Interviewer: The target is the ferrous iron transporter FeoA-like domain-containing protein from Sphingomonadales.

Target sequence: MTLDLLPIDQRARIVAVDWNALVPEEARRLRALGLEEGATVSVSHRGVAGGRDPIAIAIGRMTIAVRRAHAIAMEVSPL

Starting nanobody, numbered sequentially along its chain: QLQLVESGGGLVQAGGSLRLSCTASGFTDFMGWFRQGPGKEREFVASIWYDGGGTYYADSVKGRFTISRDNAKNTLYLQMNSLKSEDTAVYYCATLEDIIGVINNAEGYAYWGKGTRVTVSS

The predicted pose of the binder on its target:
Amino acid sequence: MTLDLLPIDQRARIVAVDWNALVPEEARRLRALGLEEGATVSVSHRGVAGGRDPIAIAIGRMTIAVRRAHAIAMEVSPL
Amino acid sequence: QLQLVESGGGLVQAGGSLRLSCTASGFTDFMGWFRQGPGKEREFVASIWYDGGGTYYADSVKGRFTISRDNAKNTLYLQMNSLKSEDTAVYYCATLEDIIGVINNAEGYAYWGKGTRVTVSS
């Protein structure tokens, strides 16, 4: 499943990322923050419908805001 | 070129309330409040998403402070209740520049206001 569909507070491991679907600068930023294959993540919040579509991802002690398109690029396996 | 202007700071007695405002000159997805007390580093207070449903608070203010925004006025608010002397600080409004950022740390924010001073007397 993609990360944007992960239930709130469900832990999962990133098993693949479609880096070619992302703007190169954004892909580098996500990787620099540790959002890559092998990372353990959860979704702490999703924005409502209405155009912004932000998702808050918990990884380690950080909470990272991303767009839905970034989360769609990330395949996860629930733990 | 995004400008953030805070207002509403002042002197208040412990146990009192204040409401801070921050007006943004442009579009903002994600906004937050930070504060810097005397001799301390800037610390996270609260943040809110554009849709108003996603809020996050520092543990030290949870239950006492409420963040909100009025997108029609491009204005962010912080309602501060049950104020304590340790809440004395310069309060800063901030926003993320990038669509990817750490939301609970000052280093994740690109644009900052000049701050508004809150003093809580005993």
């Amino acid at each position: 499943m993609t990360l944007d569909l992960l239930p709130i507070d469900q832990r999962a491991r990133i098993v693949a990322v479609d880096w070619n679907a992302l703007v190169p600068e954004e892909a580098r930023r996500l990787r620099a923050l540790g959002l890559e294959e092998g990372a353990t993540v959860s979704v702490s919040h999703r924005g409502v419908a209405g155009g912004r579509d932000p998702i808050a991802i918990a990884i380690g002690r950080m909470t990272i805001a991303v767009r839905r398109a970034h989360a769609i690029a990330m395949e996860v396996s629930p733990l | 070129q995004l400008q953030l202007v805070e207002s509403g700071g002042g002197l208040v007695q412990a146990g009192g309330s204040l409401r801070l405002s921050c007006t943004a000159s442009g579009f903002t997805d994600f906004m937050g409040w930070f504060r810097q007390g005397p001799g301390k580093e800037r610390e996270f207070v609260a943040s809110i998403w554009y849709d108003g449903g996603g809020t996050y608070y520092a543990d030290s203010v949870k239950g006492r402070f409420t963040i909100s925004r009025d997108n029609a006025k491009n204005t962010l608010y912080l309602q501060m209740n049950s104020l304590k002397s340790e809440d004395t600080a310069v309060y800063y409004c901030a926003t993320l520049e990038d669509i990817i950022g750490v939301i609970n740390n000052a280093e994740g924010y690109a644009y900052w206001g000049k701050g508004t001073r809150v003093t809580v007397s005993s």

Designer: All structures and outcomes here are computed, not measured.

Interviewer: The first round is Asp29→Lys, where the binder's aspartate forms salt bridges with target Arg52 and Arg67. Does the binder become less sticky?

Designer: No, it is predicted to become stickier, and the swap is kept. Lys29 finds no steady partner, while binder Phe30 gains contact with target Pro54 and binder Ile99 leaves target His70. These contacts don't readily explain why giving up salt bridges helps.

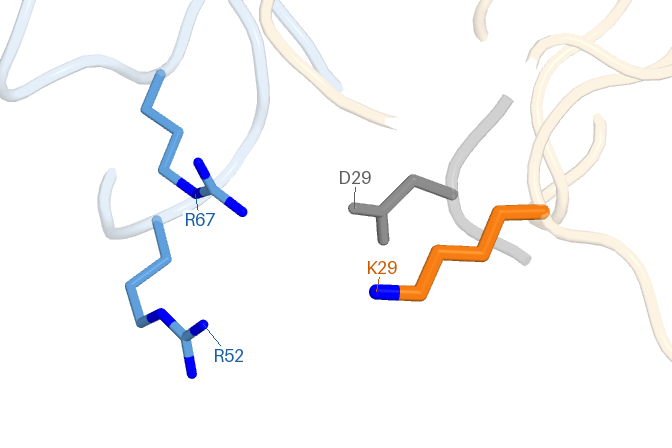
Asp29→Lys, with the old side chain gray, the new one orange, and target Arg52 and Arg67 blue. In every panel, a dashed line is a polar contact in that particular model; the description keeps to bonds found in a majority of the models.

Interviewer: Binder Gly54 grazes target His45. Does Gly54→Ser make it stick better?

Designer: No, predicted binding is worse. Serine only brushes target His45 and Gly47, and binder Trp49 loses its packing against both. A side chain here may unsettle its neighbours.

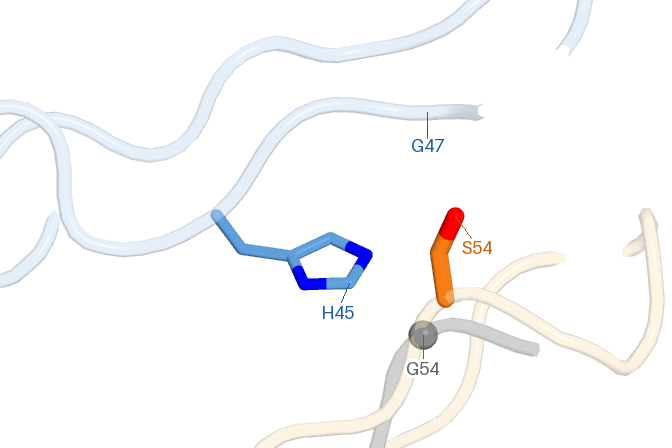
Gly54→Ser beside target His45 and Gly47.

Interviewer: Binder Ile103 pairs its backbone with target Thr63 and rests against Thr63 and Ala65. How does Ile103→Val change binding?

Designer: It erodes modelled binding. The same contacts remain, so they offer no explanation, though the shorter valine may cover this strand less fully.

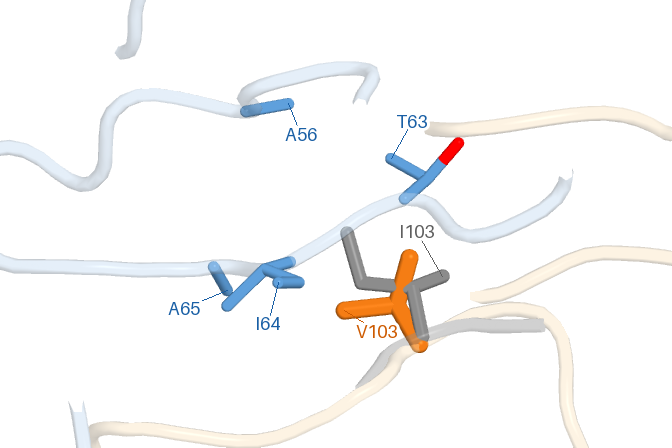
Ile103→Val with target Thr63 and Ala65.

Interviewer: Is Gly54→Trp, at the glycine skimming target His45, a gain or a loss?

Designer: A predicted loss. Tryptophan hydrogen-bonds to target His45 and lies against His45, Pro54 and Ala56, but binder Trp49 again loses target His45 and Gly47. The new contacts apparently don't repay the disturbance.

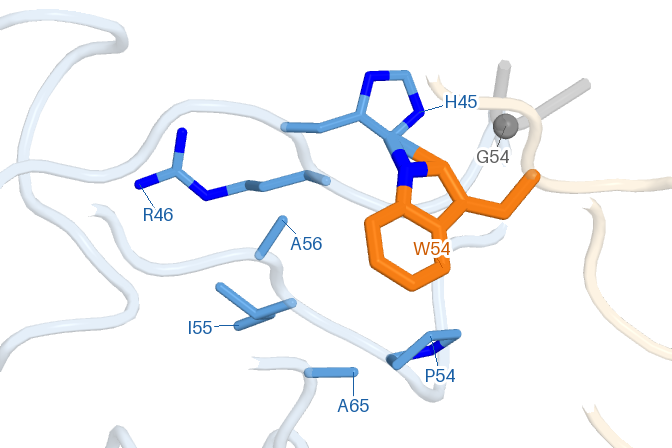
Gly54→Trp with target His45, Pro54 and Ala56.

Interviewer: Binder Trp49 itself covers target His45, Gly47 and Pro54. Does Trp49→Pro weaken binding?

Designer: Yes, in the prediction it does. Proline keeps only the His45 contact. Its rigid ring and missing backbone hydrogen-bond donor may suit this position poorly.

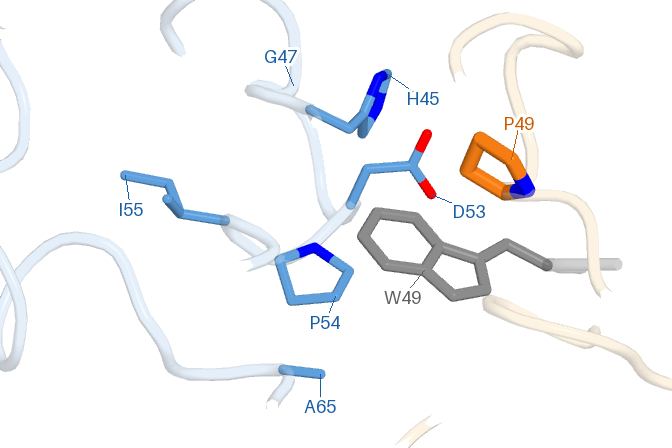
Trp49→Pro with target His45, Gly47 and Pro54.

Interviewer: Binder Asp51 sits against target Val48. Which binds more tightly, Asp51→Met or the best design so far?

Designer: The best design so far is expected to. Methionine merely brushes target Asp53, and binder Trp49 loses target His45 and Gly47. A long, greasy side chain seems a poor fit beside this charged loop.

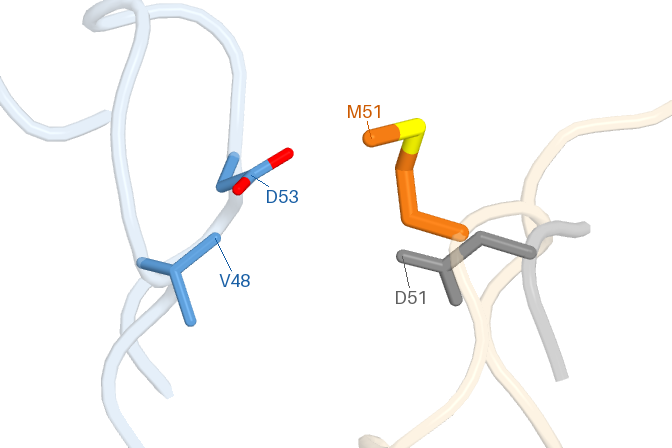
Asp51→Met with target Val48 and Asp53.

Interviewer: Binder Gly101 makes a backbone-to-backbone hydrogen bond with target Ala65. Is Gly101→Phe less sticky?

Designer: Yes, less sticky as modelled. The bond survives, the ring meets Ala65, and binder Ile99 reaches target Glu26, but binder Phe30 leaves target Pro54. So much bulk may shift how the binder sits.

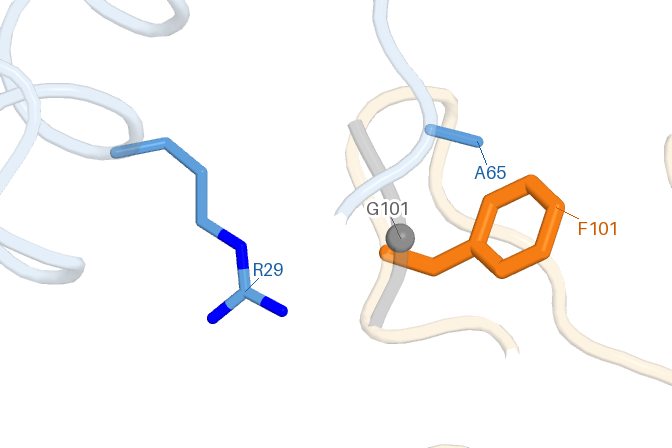
Gly101→Phe with target Arg29 and Ala65.

Interviewer: Binder Val102 nestles against target Leu33 and Met62. Does Val102→Asp improve binding?

Designer: No, computed binding worsens. Aspartate touches target Met62 and Ile64 and bonds to the Thr63 backbone, but loses Leu33. Binder Phe30, Ile103 and Asn104 also lose contacts with target Pro54, Ala65 and Arg61, respectively. Placing a charge in this hydrophobic patch is probably costly.

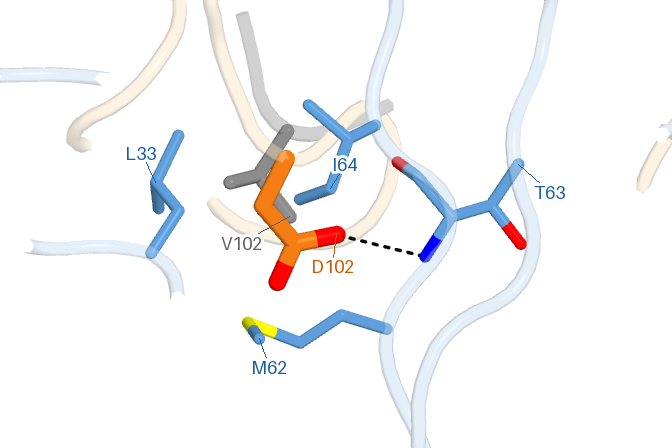
Val102→Asp with target Leu33, Met62, Thr63 and Ile64.

Interviewer: What does Gly54→Thr do, replacing the glycine that lightly touches target His45?

Designer: It sharply erodes predicted binding. Threonine settles against His45, while binder Trp49 loses that residue and target Gly47. A branched side chain may be hard to accommodate where the backbone favors glycine.

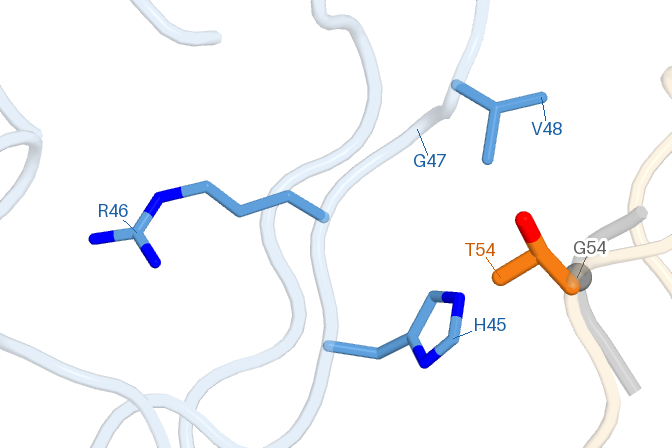
Gly54→Thr near target His45 and Gly47.

Interviewer: Gly54→Ala adds just a methyl at that same spot by target His45. Gain or loss?

Designer: Seemingly a loss, by the prediction. Alanine makes no lasting contact, and binder Trp49 loses target Gly47. Even a methyl appears disruptive.

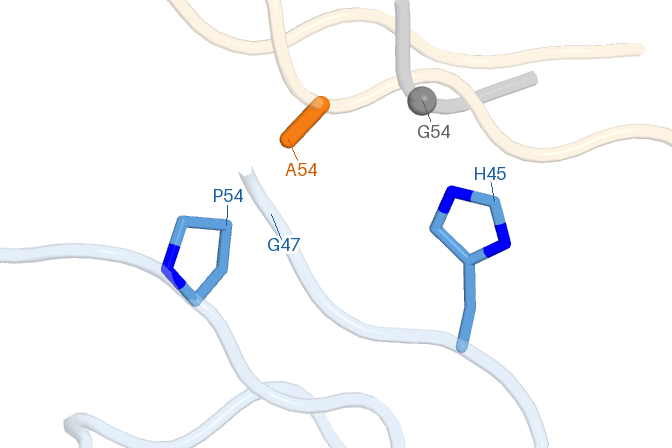
Gly54→Ala with target His45, Gly47 and Pro54.

Interviewer: Trp49→Ser removes the ring lying on target His45, Gly47 and Pro54. Does it weaken binding?

Designer: No, it strengthens predicted binding, and joins Lys29 in the best design so far. Serine keeps the His45 contact. Binder Phe27 and Tyr50 gain packing with target Arg52, and Tyr50 makes a backbone hydrogen bond to target Asp53, though binder Asn104 stops packing against target Thr63. A small residue without proline's constraints may let its neighbours settle onto the target loop.

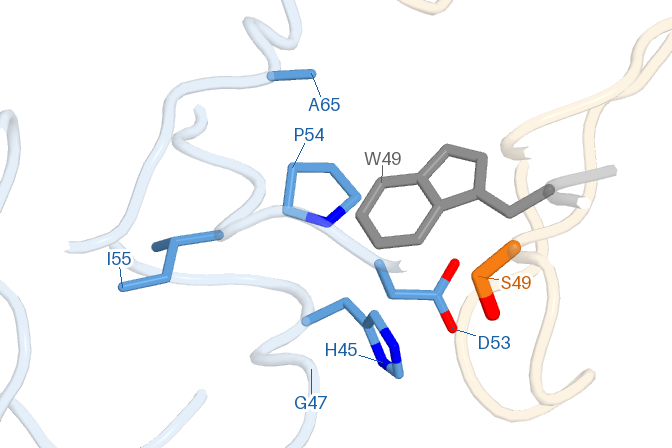
Trp49→Ser with target His45, Asp53 and Pro54.

Interviewer: Binder Gly54 now makes a backbone hydrogen bond to target His45. Which binds more tightly, Gly54→Ile or the best design so far?

Designer: The best design so far, as modelled. Isoleucine contacts target His45 and Pro54. Binder Ser49 and Asp51 trade their His45 contacts for hydrogen bonds to the target's Arg52–Asp53 loop, and binder Tyr56 loses its bond to target Ser44. Replacing glycine seems to disturb this region even without the tryptophan.

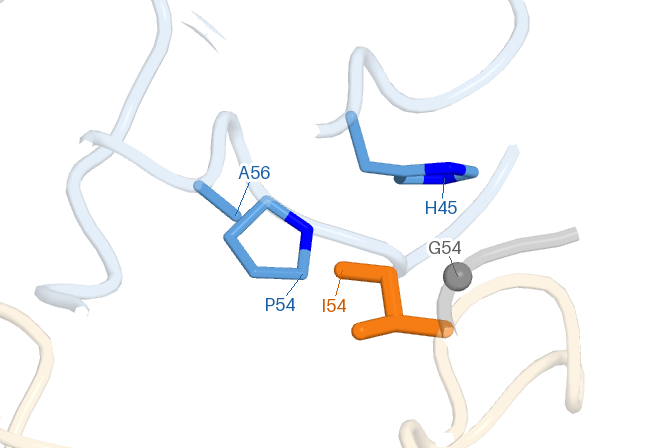
Gly54→Ile with target His45, Pro54 and Ala56.

Interviewer: Binder Tyr50 leans on target Arg52 and has that backbone bond to Asp53. Is Tyr50→Arg less sticky?

Designer: Yes, it is predicted to be. Arginine only grazes Asp53, although binder Phe30 gains target Ala65. An aromatic ring probably suits target Arg52 better than another positive charge does.

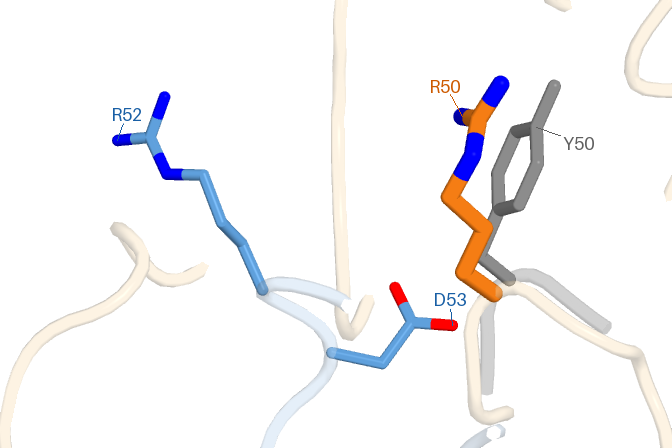
Tyr50→Arg with target Arg52 and Asp53.

Interviewer: Binder Leu96 just reaches target Ala65. Does Leu96→Val stick better?

Designer: No, modelled binding is worse. Valine has no stable target contact, and binder Ile103 comes off Ala65. The longer leucine may help hold the binding loop in place.

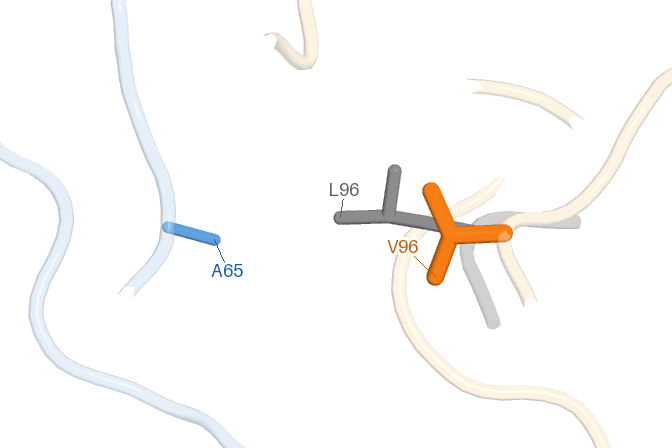
Leu96→Val with target Ala65.

Interviewer: How does Gly101→Ala change binding, at the glycine whose backbone pairs with target Ala65?

Designer: It boosts predicted binding and is carried forward. The backbone bond persists, and binder Ile99 gains target Glu26. Phenylalanine brings that contact too, but alanine does so while binder Phe30 stays on target Pro54. A methyl may steady the loop without crowding it.

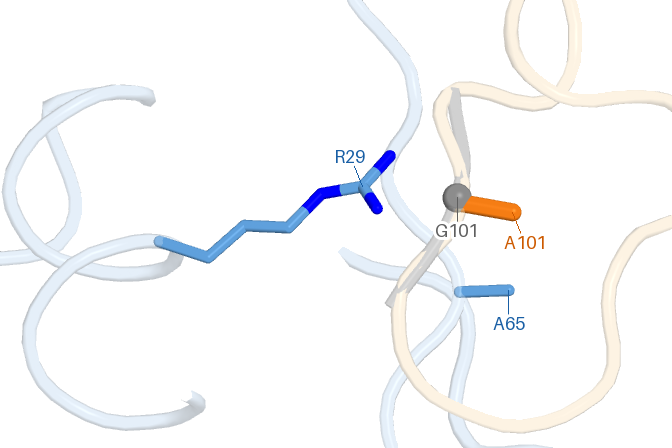
Gly101→Ala with target Arg29 and Ala65.

Interviewer: Tyr50→Asp replaces the tyrosine engaging target Arg52 and Asp53. Is that a gain or a loss?

Designer: A large predicted loss. The aspartate sits near target Asp53, and the like charges probably repel. Binder Thr28 and Lys29 lose contacts they have by now with target Arg52, and binder Tyr56 loses its bond to target Ser44. New packing by binder Phe30, Asp51 and Ile99 evidently doesn't compensate.

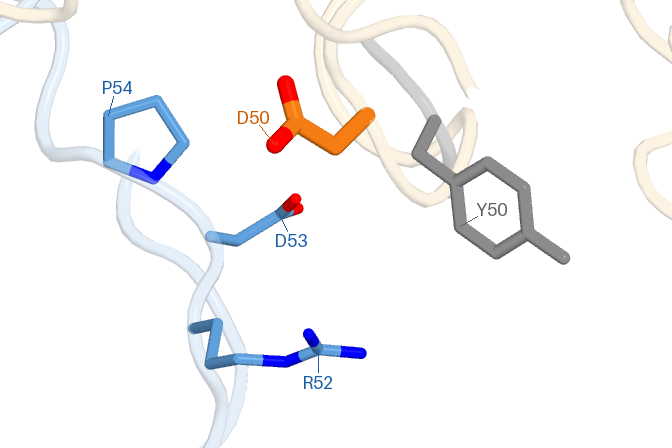
Tyr50→Asp with target Arg52, Asp53 and Pro54.

Interviewer: Which design ranks best overall?

Designer: Asp29→Lys + Trp49→Ser + Gly101→Ala. It is predicted to bind far better than the start, with a confidently modelled interface.

Its sequence: QLQLVESGGGLVQAGGSLRLSCTASGFTKFMGWFRQGPGKEREFVASISYDGGGTYYADSVKGRFTISRDNAKNTLYLQMNSLKSEDTAVYYCATLEDIIAVINNAEGYAYWGKGTRVTVSS

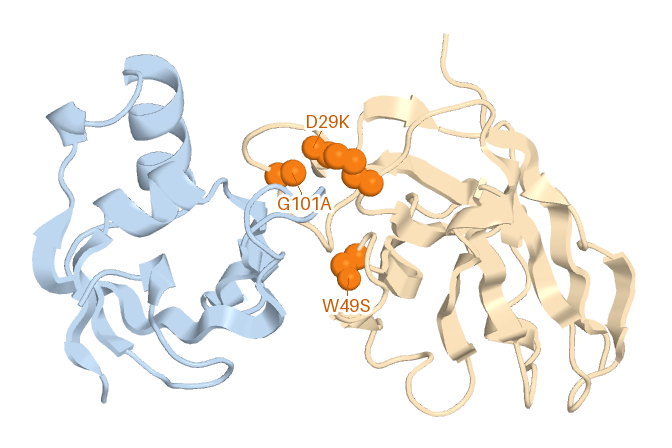
The whole final complex, with the target pale blue, the binder pale orange, and side chains that differ from the start as orange spheres.

Interviewer: What does this target want from a binder?

Designer: The predictions favor a loop that pairs backbones with the target strand at Thr63 and Ala65. On the binder, that means alanine at 101 over glycine or phenylalanine, hydrophobic valine at 102 facing target Leu33 and Met62, and isoleucine at 103, with leucine retained at 96. Binder Ile100 lies against the target's helices, binder Glu97 forms a salt bridge with target Arg29, and binder Asn104 bonds to the target backbone, though no round tests those three.

Around target His45, Arg52 and Asp53, they favor a binder with small serine at 49, aromatic tyrosine at 50, aspartate over methionine at 51, and glycine at 54. Lysine outranks aspartate at 29, despite the nearby arginines. They disfavor proline at 49, any tested side chain at 54, shortening 96 or 103 to valine, aspartate at 102, and charge at 50, especially a negative one.